Designing a nanobody against a Helicobacter YCII-related protein

Target, a YCII-related domain-containing protein from Helicobacter: MANLFIIEVNYTASLEVIDSIVGEHRAYLAKGYEQGFLLASGPRNPKTGGIIIGRFPSLESVQEFTKNDPYNLKNAATYNIIEFSPVLHNEAINGFCGK

Starting nanobody: QVQLVESGGGLVQAGGSLRLSCAASGFTIRSYNQAWYRQAPGKEREWVAAIQGNSGGTRYADSVKGRFTISRDNAKNTVYLQMNSLKPEDTAVYYCNVPIWESATKQEVYWGQGTQVTVSA

The predicted pose of the binder on its target:
Amino acid sequence: MANLFIIEVNYTASLEVIDSIVGEHRAYLAKGYEQGFLLASGPRNPKTGGIIIGRFPSLESVQEFTKNDPYNLKNAATYNIIEFSPVLHNEAINGFCGK
Amino acid sequence: QVQLVESGGGLVQAGGSLRLSCAASGFTIRSYNQAWYRQAPGKEREWVAAIQGNSGGTRYADSVKGRFTISRDNAKNTVYLQMNSLKPEDTAVYYCNVPIWESATKQEVYWGQGTQVTVSA
Repeated sequence: MANLFIIEVNYTASLEVIDSIVGEHRAYLAKGYEQGFLLASGPRNPKTGGIIIGRFPSLESVQEFTKNDPYNLKNAATYNIIEFSPVLHNEAINGFCGK
Repeated sequence: QVQLVESGGGLVQAGGSLRLSCAASGFTIRSYNQAWYRQAPGKEREWVAAIQGNSGGTRYADSVKGRFTISRDNAKNTVYLQMNSLKPEDTAVYYCNVPIWESATKQEVYWGQGTQVTVSA
């Protein structure tokens, strides 16, 4: 069973700046969904950042993925990465978790 | 320790030019992205320009495209912002920043103290 990664996106710029970038950010994430890396993503509540959940070959590959995120390219956010083993999960995502 | 020190701000008439410097220590600028932000009185801090670490690729806010140029001198570990055709609307405190991975899982952002740019009509 492969591990999953949670990418915490922490905004370091105003919401006005974030809103000006969010379209490009979502277009970048769409590529990750198309390639099968990403499970789910969205803004937090309260809107201090976002969460991206996916599967990646390694911690280094997560860092590489964040390098081309438009939020990262404009230094508008920082990232915190949490890796976990999905020993329990909904059967709807069995294929994503490698069951 | 990571430090960023901005300099080169000042008073200039509209249409003039200034070159800002962001001297970095505690890290190698070539390895990380750097950006310039600015904050006018009573406004939120806004992004101006960025330079990508390894590639050296540059990006600009629409309001400064064609007038401002971000660059770097890796030997001096310094990032620059060349500001041409300055307008009163460019009046602000200018900051540089850098996001750095403090560990394999946690990224932190560092800011300089800022340098004041004032453009008179």

The site on the target spans a helical stretch from Leu59 to Lys74, a loop at Asn75 and Ala76, a strand from Ala77 to Ile81, and a neighbouring patch from Thr12 to Val17. Numbering runs sequentially along each chain, without an antibody scheme.

All structures and outcomes here are computed predictions, not laboratory measurements. Every mutation is in the nanobody, and each variant is built on and compared with the working design, the best one so far.

Q: CDR1's Asn33 hydrogen-bonds to the backbone of target Asn72 and, through its own backbone, to target Asn75. Does N33S undermine what the working design does well?

A: Yes, predicted binding suffers, and no reliable bound structure emerges. Serine may be too short to reach the target's backbone as asparagine does.

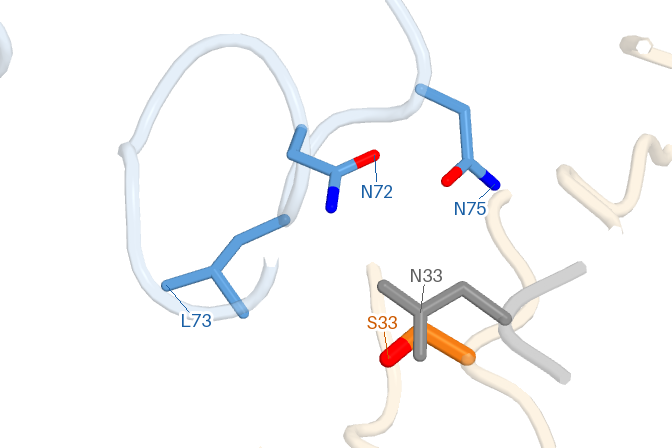
N33S near target Asn72, Leu73 and Asn75, with the old side chain gray, the new one orange and target residues blue. Each close-up shows one of several predicted models, with close polar atoms joined by dashes; some don't hold up in repeat predictions, and the text doesn't count them.

Q: Ala104 in CDR3 rests on target Leu59, and its backbone bonds to target Gln63. Does A104H weaken or strengthen the association?

A: Neither, in the prediction. Histidine keeps both contacts, suggesting that its ring finds room but nothing more to grip. Alanine stays.

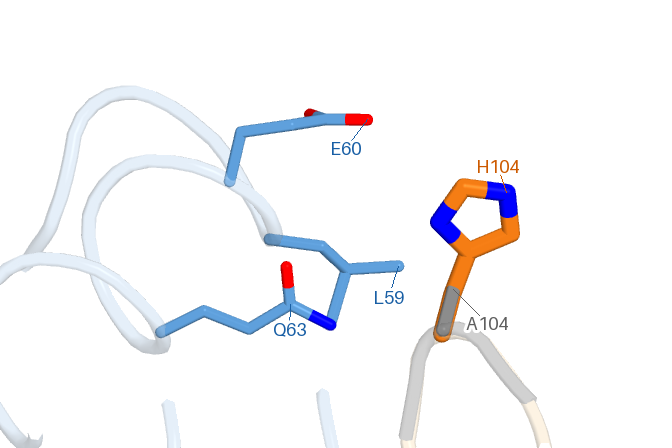
A104H beside target Leu59, Glu60 and Gln63.

Q: CDR3's Thr105 lies against target Leu59 and Ile81 and pairs backbones with Ile81. How does T105I look for binding?

A: Poor: predicted binding deteriorates, and the placement becomes uncertain. Despite the hydrophobic neighbours, isoleucine's extra bulk may disturb the backbone pairing, or the hydroxyl may be missed.

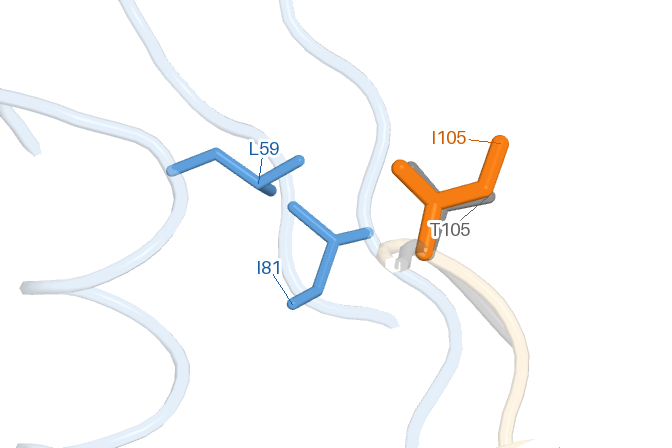
T105I with target Leu59 and Ile81.

Q: Ala35 in CDR1 sits against target Asn75. What does A35K do to complex formation?

A: It is predicted to be strongly disfavoured, with no convincing docked arrangement. A long, charged lysine probably cannot fit where a methyl group meets the target's loop.

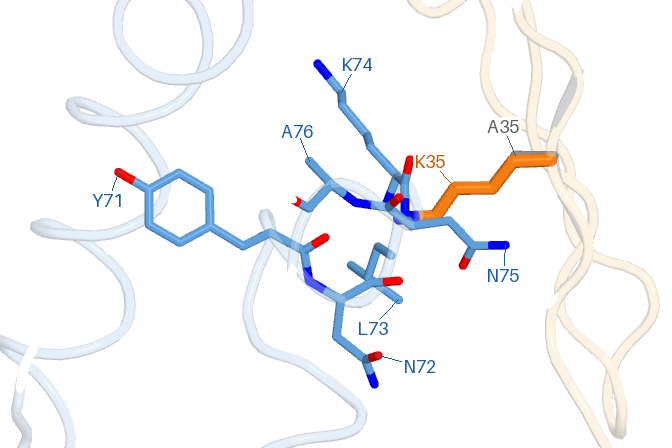
A35K laid onto the earlier design's pose, with target residues Tyr71 through Ala76.

Q: CDR3's Lys106 only grazes target Tyr79 and Asn80. Does K106H undermine the working design?

A: No, it is predicted to keep pace. Histidine gains a hydrogen bond to target Asn80, perhaps worth little because it replaces bonds to water. The mutation is not kept.

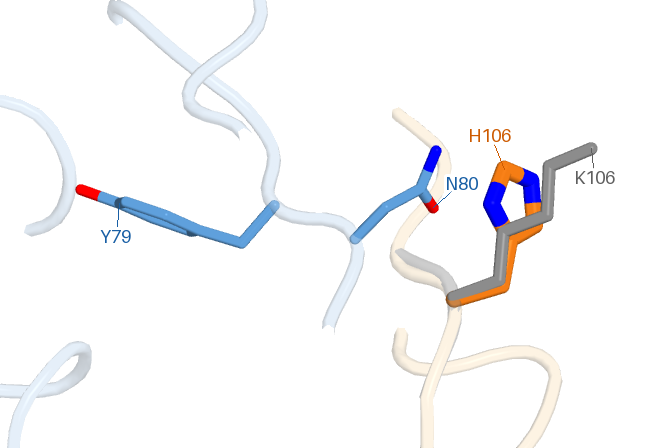
K106H next to target Tyr79 and Asn80.

Q: Val109 in CDR3 leans on target Thr78. Does V109Y weaken or strengthen the association?

A: It weakens it in the prediction, leaving the new contacts unresolved. An aromatic ring may be too large for this spot beside the target's strand.

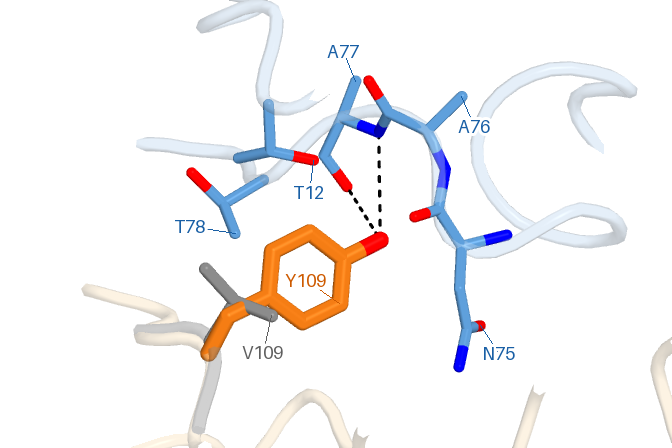
V109Y with target Thr12 and Asn75 through Thr78.

Q: CDR3's Val98 makes only glancing contact with target Asn75. How does V98L look for binding?

A: Very poor: predicted binding falls sharply, and no dependable complex is modelled. So light a contact does not explain this; valine may instead help shape the base of CDR3.

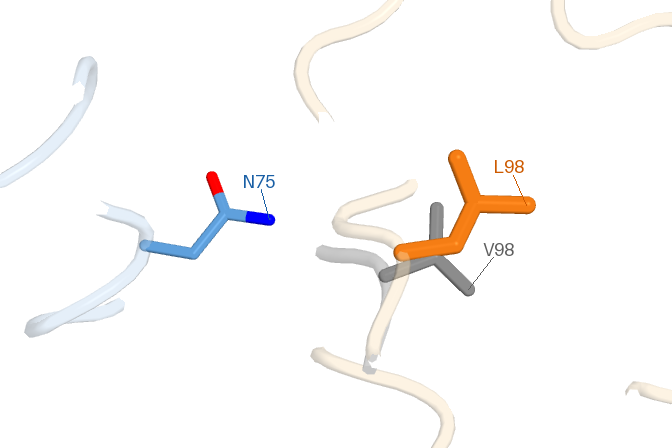
V98L near target Asn75.

Q: In CDR3, Val98 skims target Asn75 and Ser103 skims target Gln63. What does V98F/S103D do to complex formation?

A: It is predicted to be disfavoured, with the binder's position left in doubt. Another enlargement at 98 could be responsible, but its effect cannot be separated from the new charge at 103.

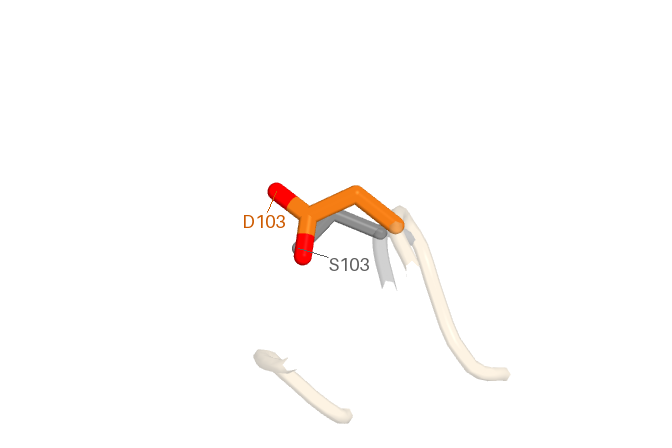
S103D, with no target residue close enough to be drawn.

Q: Ala35 meets target Asn75, while CDR3's Trp101 spreads across target Gln63, Tyr79 and Ile81. Does A35P/W101V undermine the working design?

A: Yes, severely, according to the prediction, which settles on no clear complex. Proline could distort the binder's strand, and valine covers far less surface than tryptophan. Either or both may be responsible.

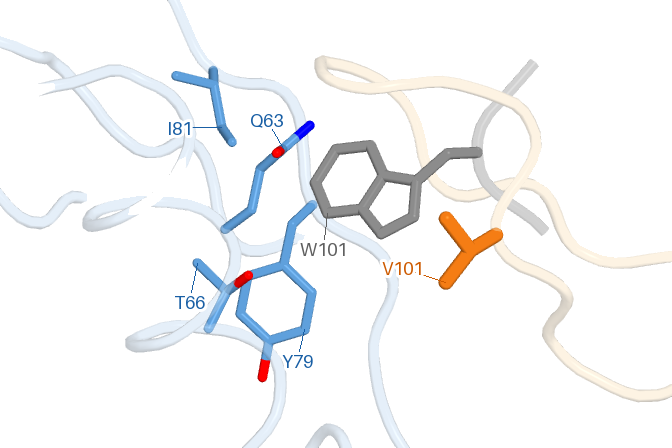
W101V with target Gln63, Thr66, Tyr79 and Ile81.

Q: Gln52 in CDR2 contacts target Leu73. Does Q52L weaken or strengthen the association?

A: It is predicted to do neither. Leucine still meets target Leu73, but the binder's Arg59 loses its contact there, so one hydrophobic contact may simply displace another. Glutamine stays.

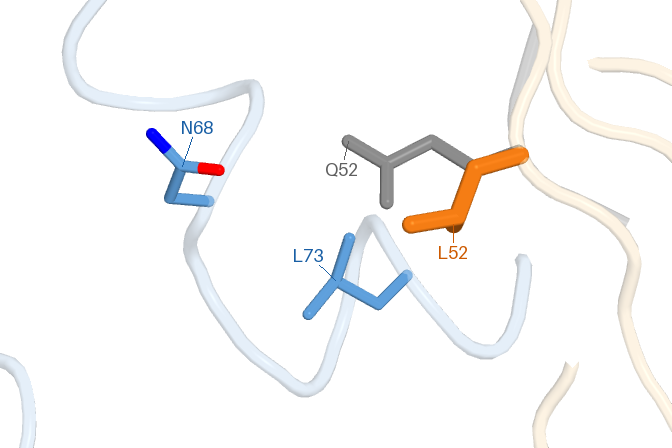
Q52L beside target Asn68 and Leu73.

Q: Asn33 hydrogen-bonds with target Asn72 and Asn75. How does N33Y look for binding?

A: Very poor, with a large predicted loss and no trustworthy placement. Tyrosine probably crowds the target's helix end. Since the smaller serine also loses ground, asparagine's particular reach and amide group seem to matter.

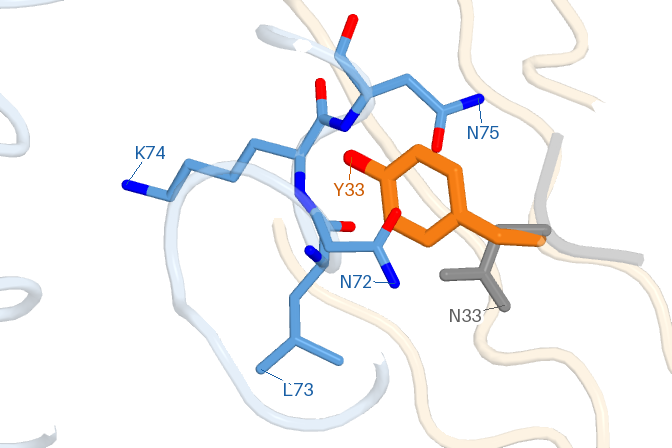
N33Y laid onto the earlier design's pose, with target Asn72 through Asn75.

Q: Asn54 in CDR2 just brushes target Lys67. What does N54G do to complex formation?

A: It is predicted to be strongly favoured. Glycine makes no consistent target contact, but the binder's Gln52 gains a hydrogen bond to target Asn68. Glycine allows backbone angles that other residues resist, and may let CDR2 settle more comfortably against the helix. This variant becomes the working design.

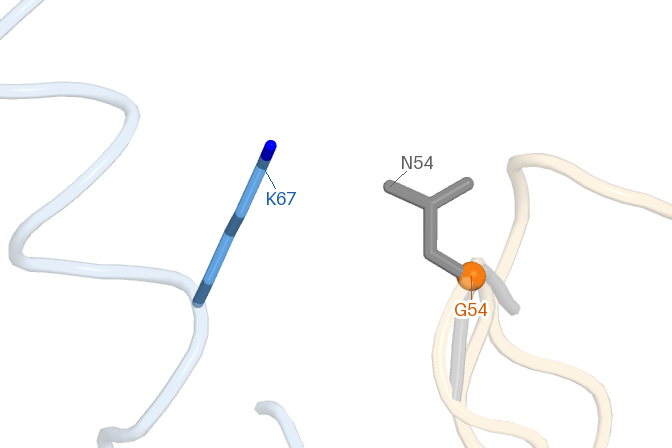
N54G near target Lys67.

Q: Lys106 grazes target Tyr79 and Asn80, and Val109 now rests on target Thr12 and Thr78. Does K106T/V109S undermine the working design?

A: No, it is predicted to build on it, and both mutations are carried forward. Thr106 hydrogen-bonds to target Asn80, while Ser109 keeps the Thr12 contact and gives up Thr78. Threonine suits extended backbones, and serine may ease crowding. Neither can be credited alone, especially as histidine at 106 also bonds to Asn80 without a gain.

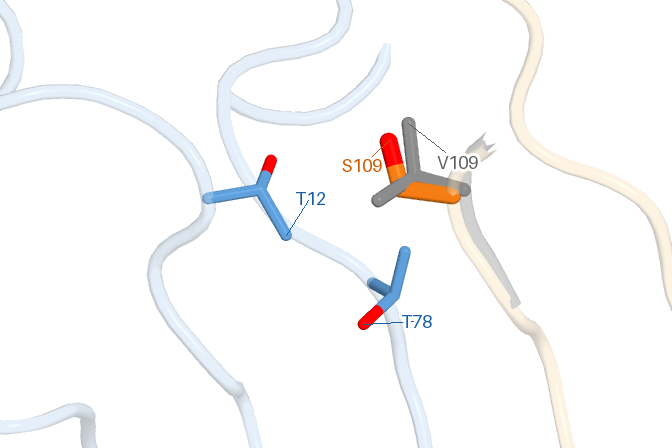
V109S with target Thr12 and Thr78.

Q: CDR3's Gln107 lies along target Thr78 and Tyr79, bonding to the Tyr79 backbone through both its backbone and its side chain, and Ser109 touches target Thr12. Does Q107Y/S109Q weaken or strengthen the association?

A: It greatly weakens it in the prediction, and no credible complex remains. Tyrosine probably cannot reproduce glutamine's side-chain bond, and a longer residue at 109 may crowd the site. Their separate effects are unknown.

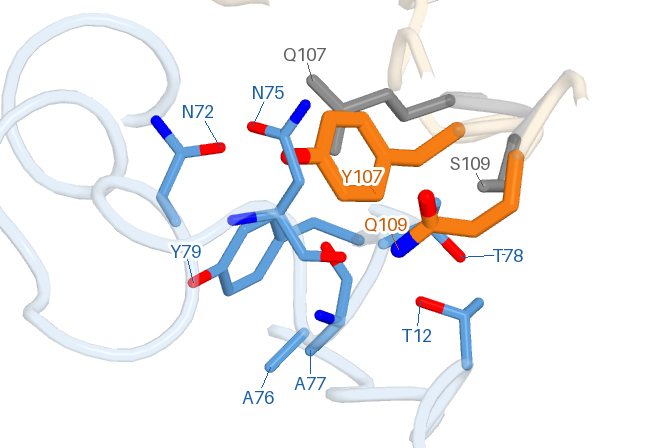
Q107Y/S109Q laid onto the earlier design's pose, with target Thr12, Asn72 and Asn75 through Tyr79.

Q: Gln34 in CDR1 has only marginal contact with target Asn75. How does Q34N look for binding?

A: Unremarkable, with predicted binding about unchanged. The shorter amide makes the same faint contact, so length alone seems to matter little. The mutation is not kept.

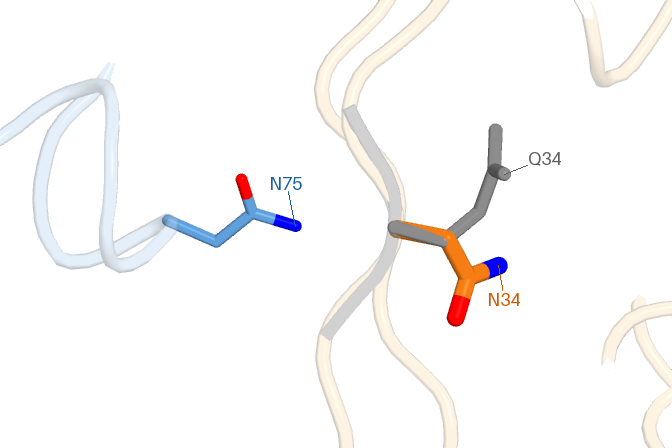
Q34N near target Asn75.

Q: With Gln34 still at the fringe of target Asn75, what does Q34I do to complex formation?

A: It is predicted to be favoured, and Ile34 joins the working design. The target contact stays faint and does not explain the gain. This position usually faces a nanobody's core, where a hydrophobic residue could steady neighbouring Asn33 and Ala35 better than either amide.

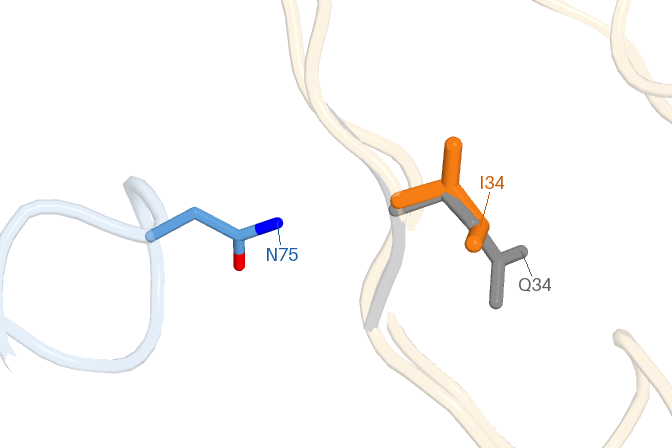
Q34I near target Asn75.

Q: Pro99 in CDR3 presses against target Asn75. Does P99K undermine the working design?

A: Yes, predicted binding drops steeply. Yet lysine touches target Asn72, Asn75 and Thr78 and hydrogen-bonds to Asn72 and the Ala77 backbone. The cost of burying a charge and losing proline's rigidity may outweigh these added contacts.

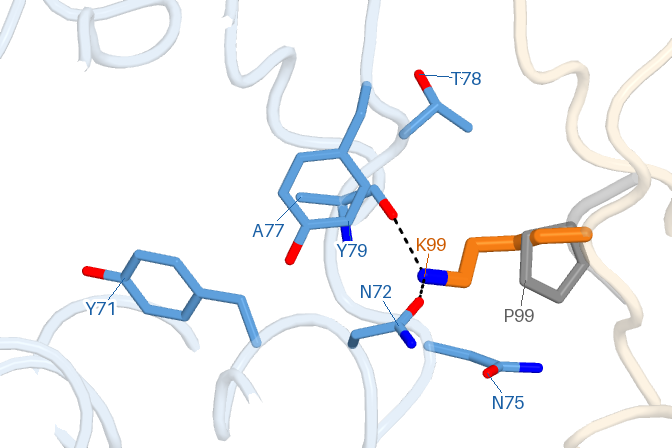
P99K among target Tyr71, Asn72, Asn75, Ala77, Thr78 and Tyr79.

Q: Ala35 abuts target Asn75, and CDR3's Glu108 hardly reaches target Thr78. Does A35E/E108S weaken or strengthen the association?

A: It is predicted to weaken it greatly, with no well-defined bound arrangement. The effect of E108S is not isolated, but every variant replacing Ala35 fares much worse, consistent with a tight space suited to alanine.

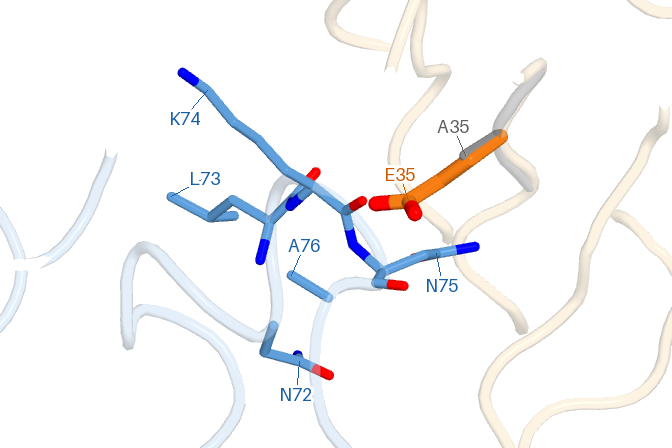
A35E laid onto the earlier design's pose, with target Asn72 through Ala76.

The best design overall carries Q34I/N54G/K106T/V109S. It is predicted to bind far better than the starting nanobody, and its interface is modelled with confidence.

Final nanobody: QVQLVESGGGLVQAGGSLRLSCAASGFTIRSYNIAWYRQAPGKEREWVAAIQGGSGGTRYADSVKGRFTISRDNAKNTVYLQMNSLKPEDTAVYYCNVPIWESATTQESYWGQGTQVTVSA

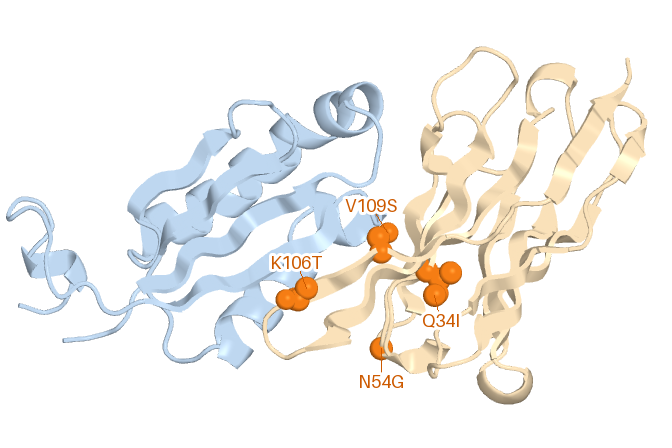
The whole final complex, with the target pale blue, the binder pale orange and side chains that differ from the start as orange spheres.

The predictions favour a close fit around target Asn75, provided by the binder's Asn33, Ala35, Tyr37, Asn97 and Pro99. They favour an amide at 33 to reach the Asn72 backbone, a small side chain at 35 and a rigid proline at 99. Beside this, the binder's Trp47 covers target Lys74, and Gln52 and Arg59 meet target Leu73.

Along the target's strand, the modelled interface relies on backbone pairing, from the binder's Thr105 to Ile81 and from Gln107 to Tyr79. The broad ring of Trp101 covers target Gln63, Tyr79 and Ile81, although 101 and 107 are only changed alongside other positions. Threonine at 106 and serine at 109 are favoured as a pair.

The predictions also reward residues with little or no target contact: glycine at 54 and isoleucine at 34, which probably support the loops. They argue against long, charged side chains at 35 and 99, extra bulk at 33, 98, 105 and 109, and judging a mutation only by the contacts it adds.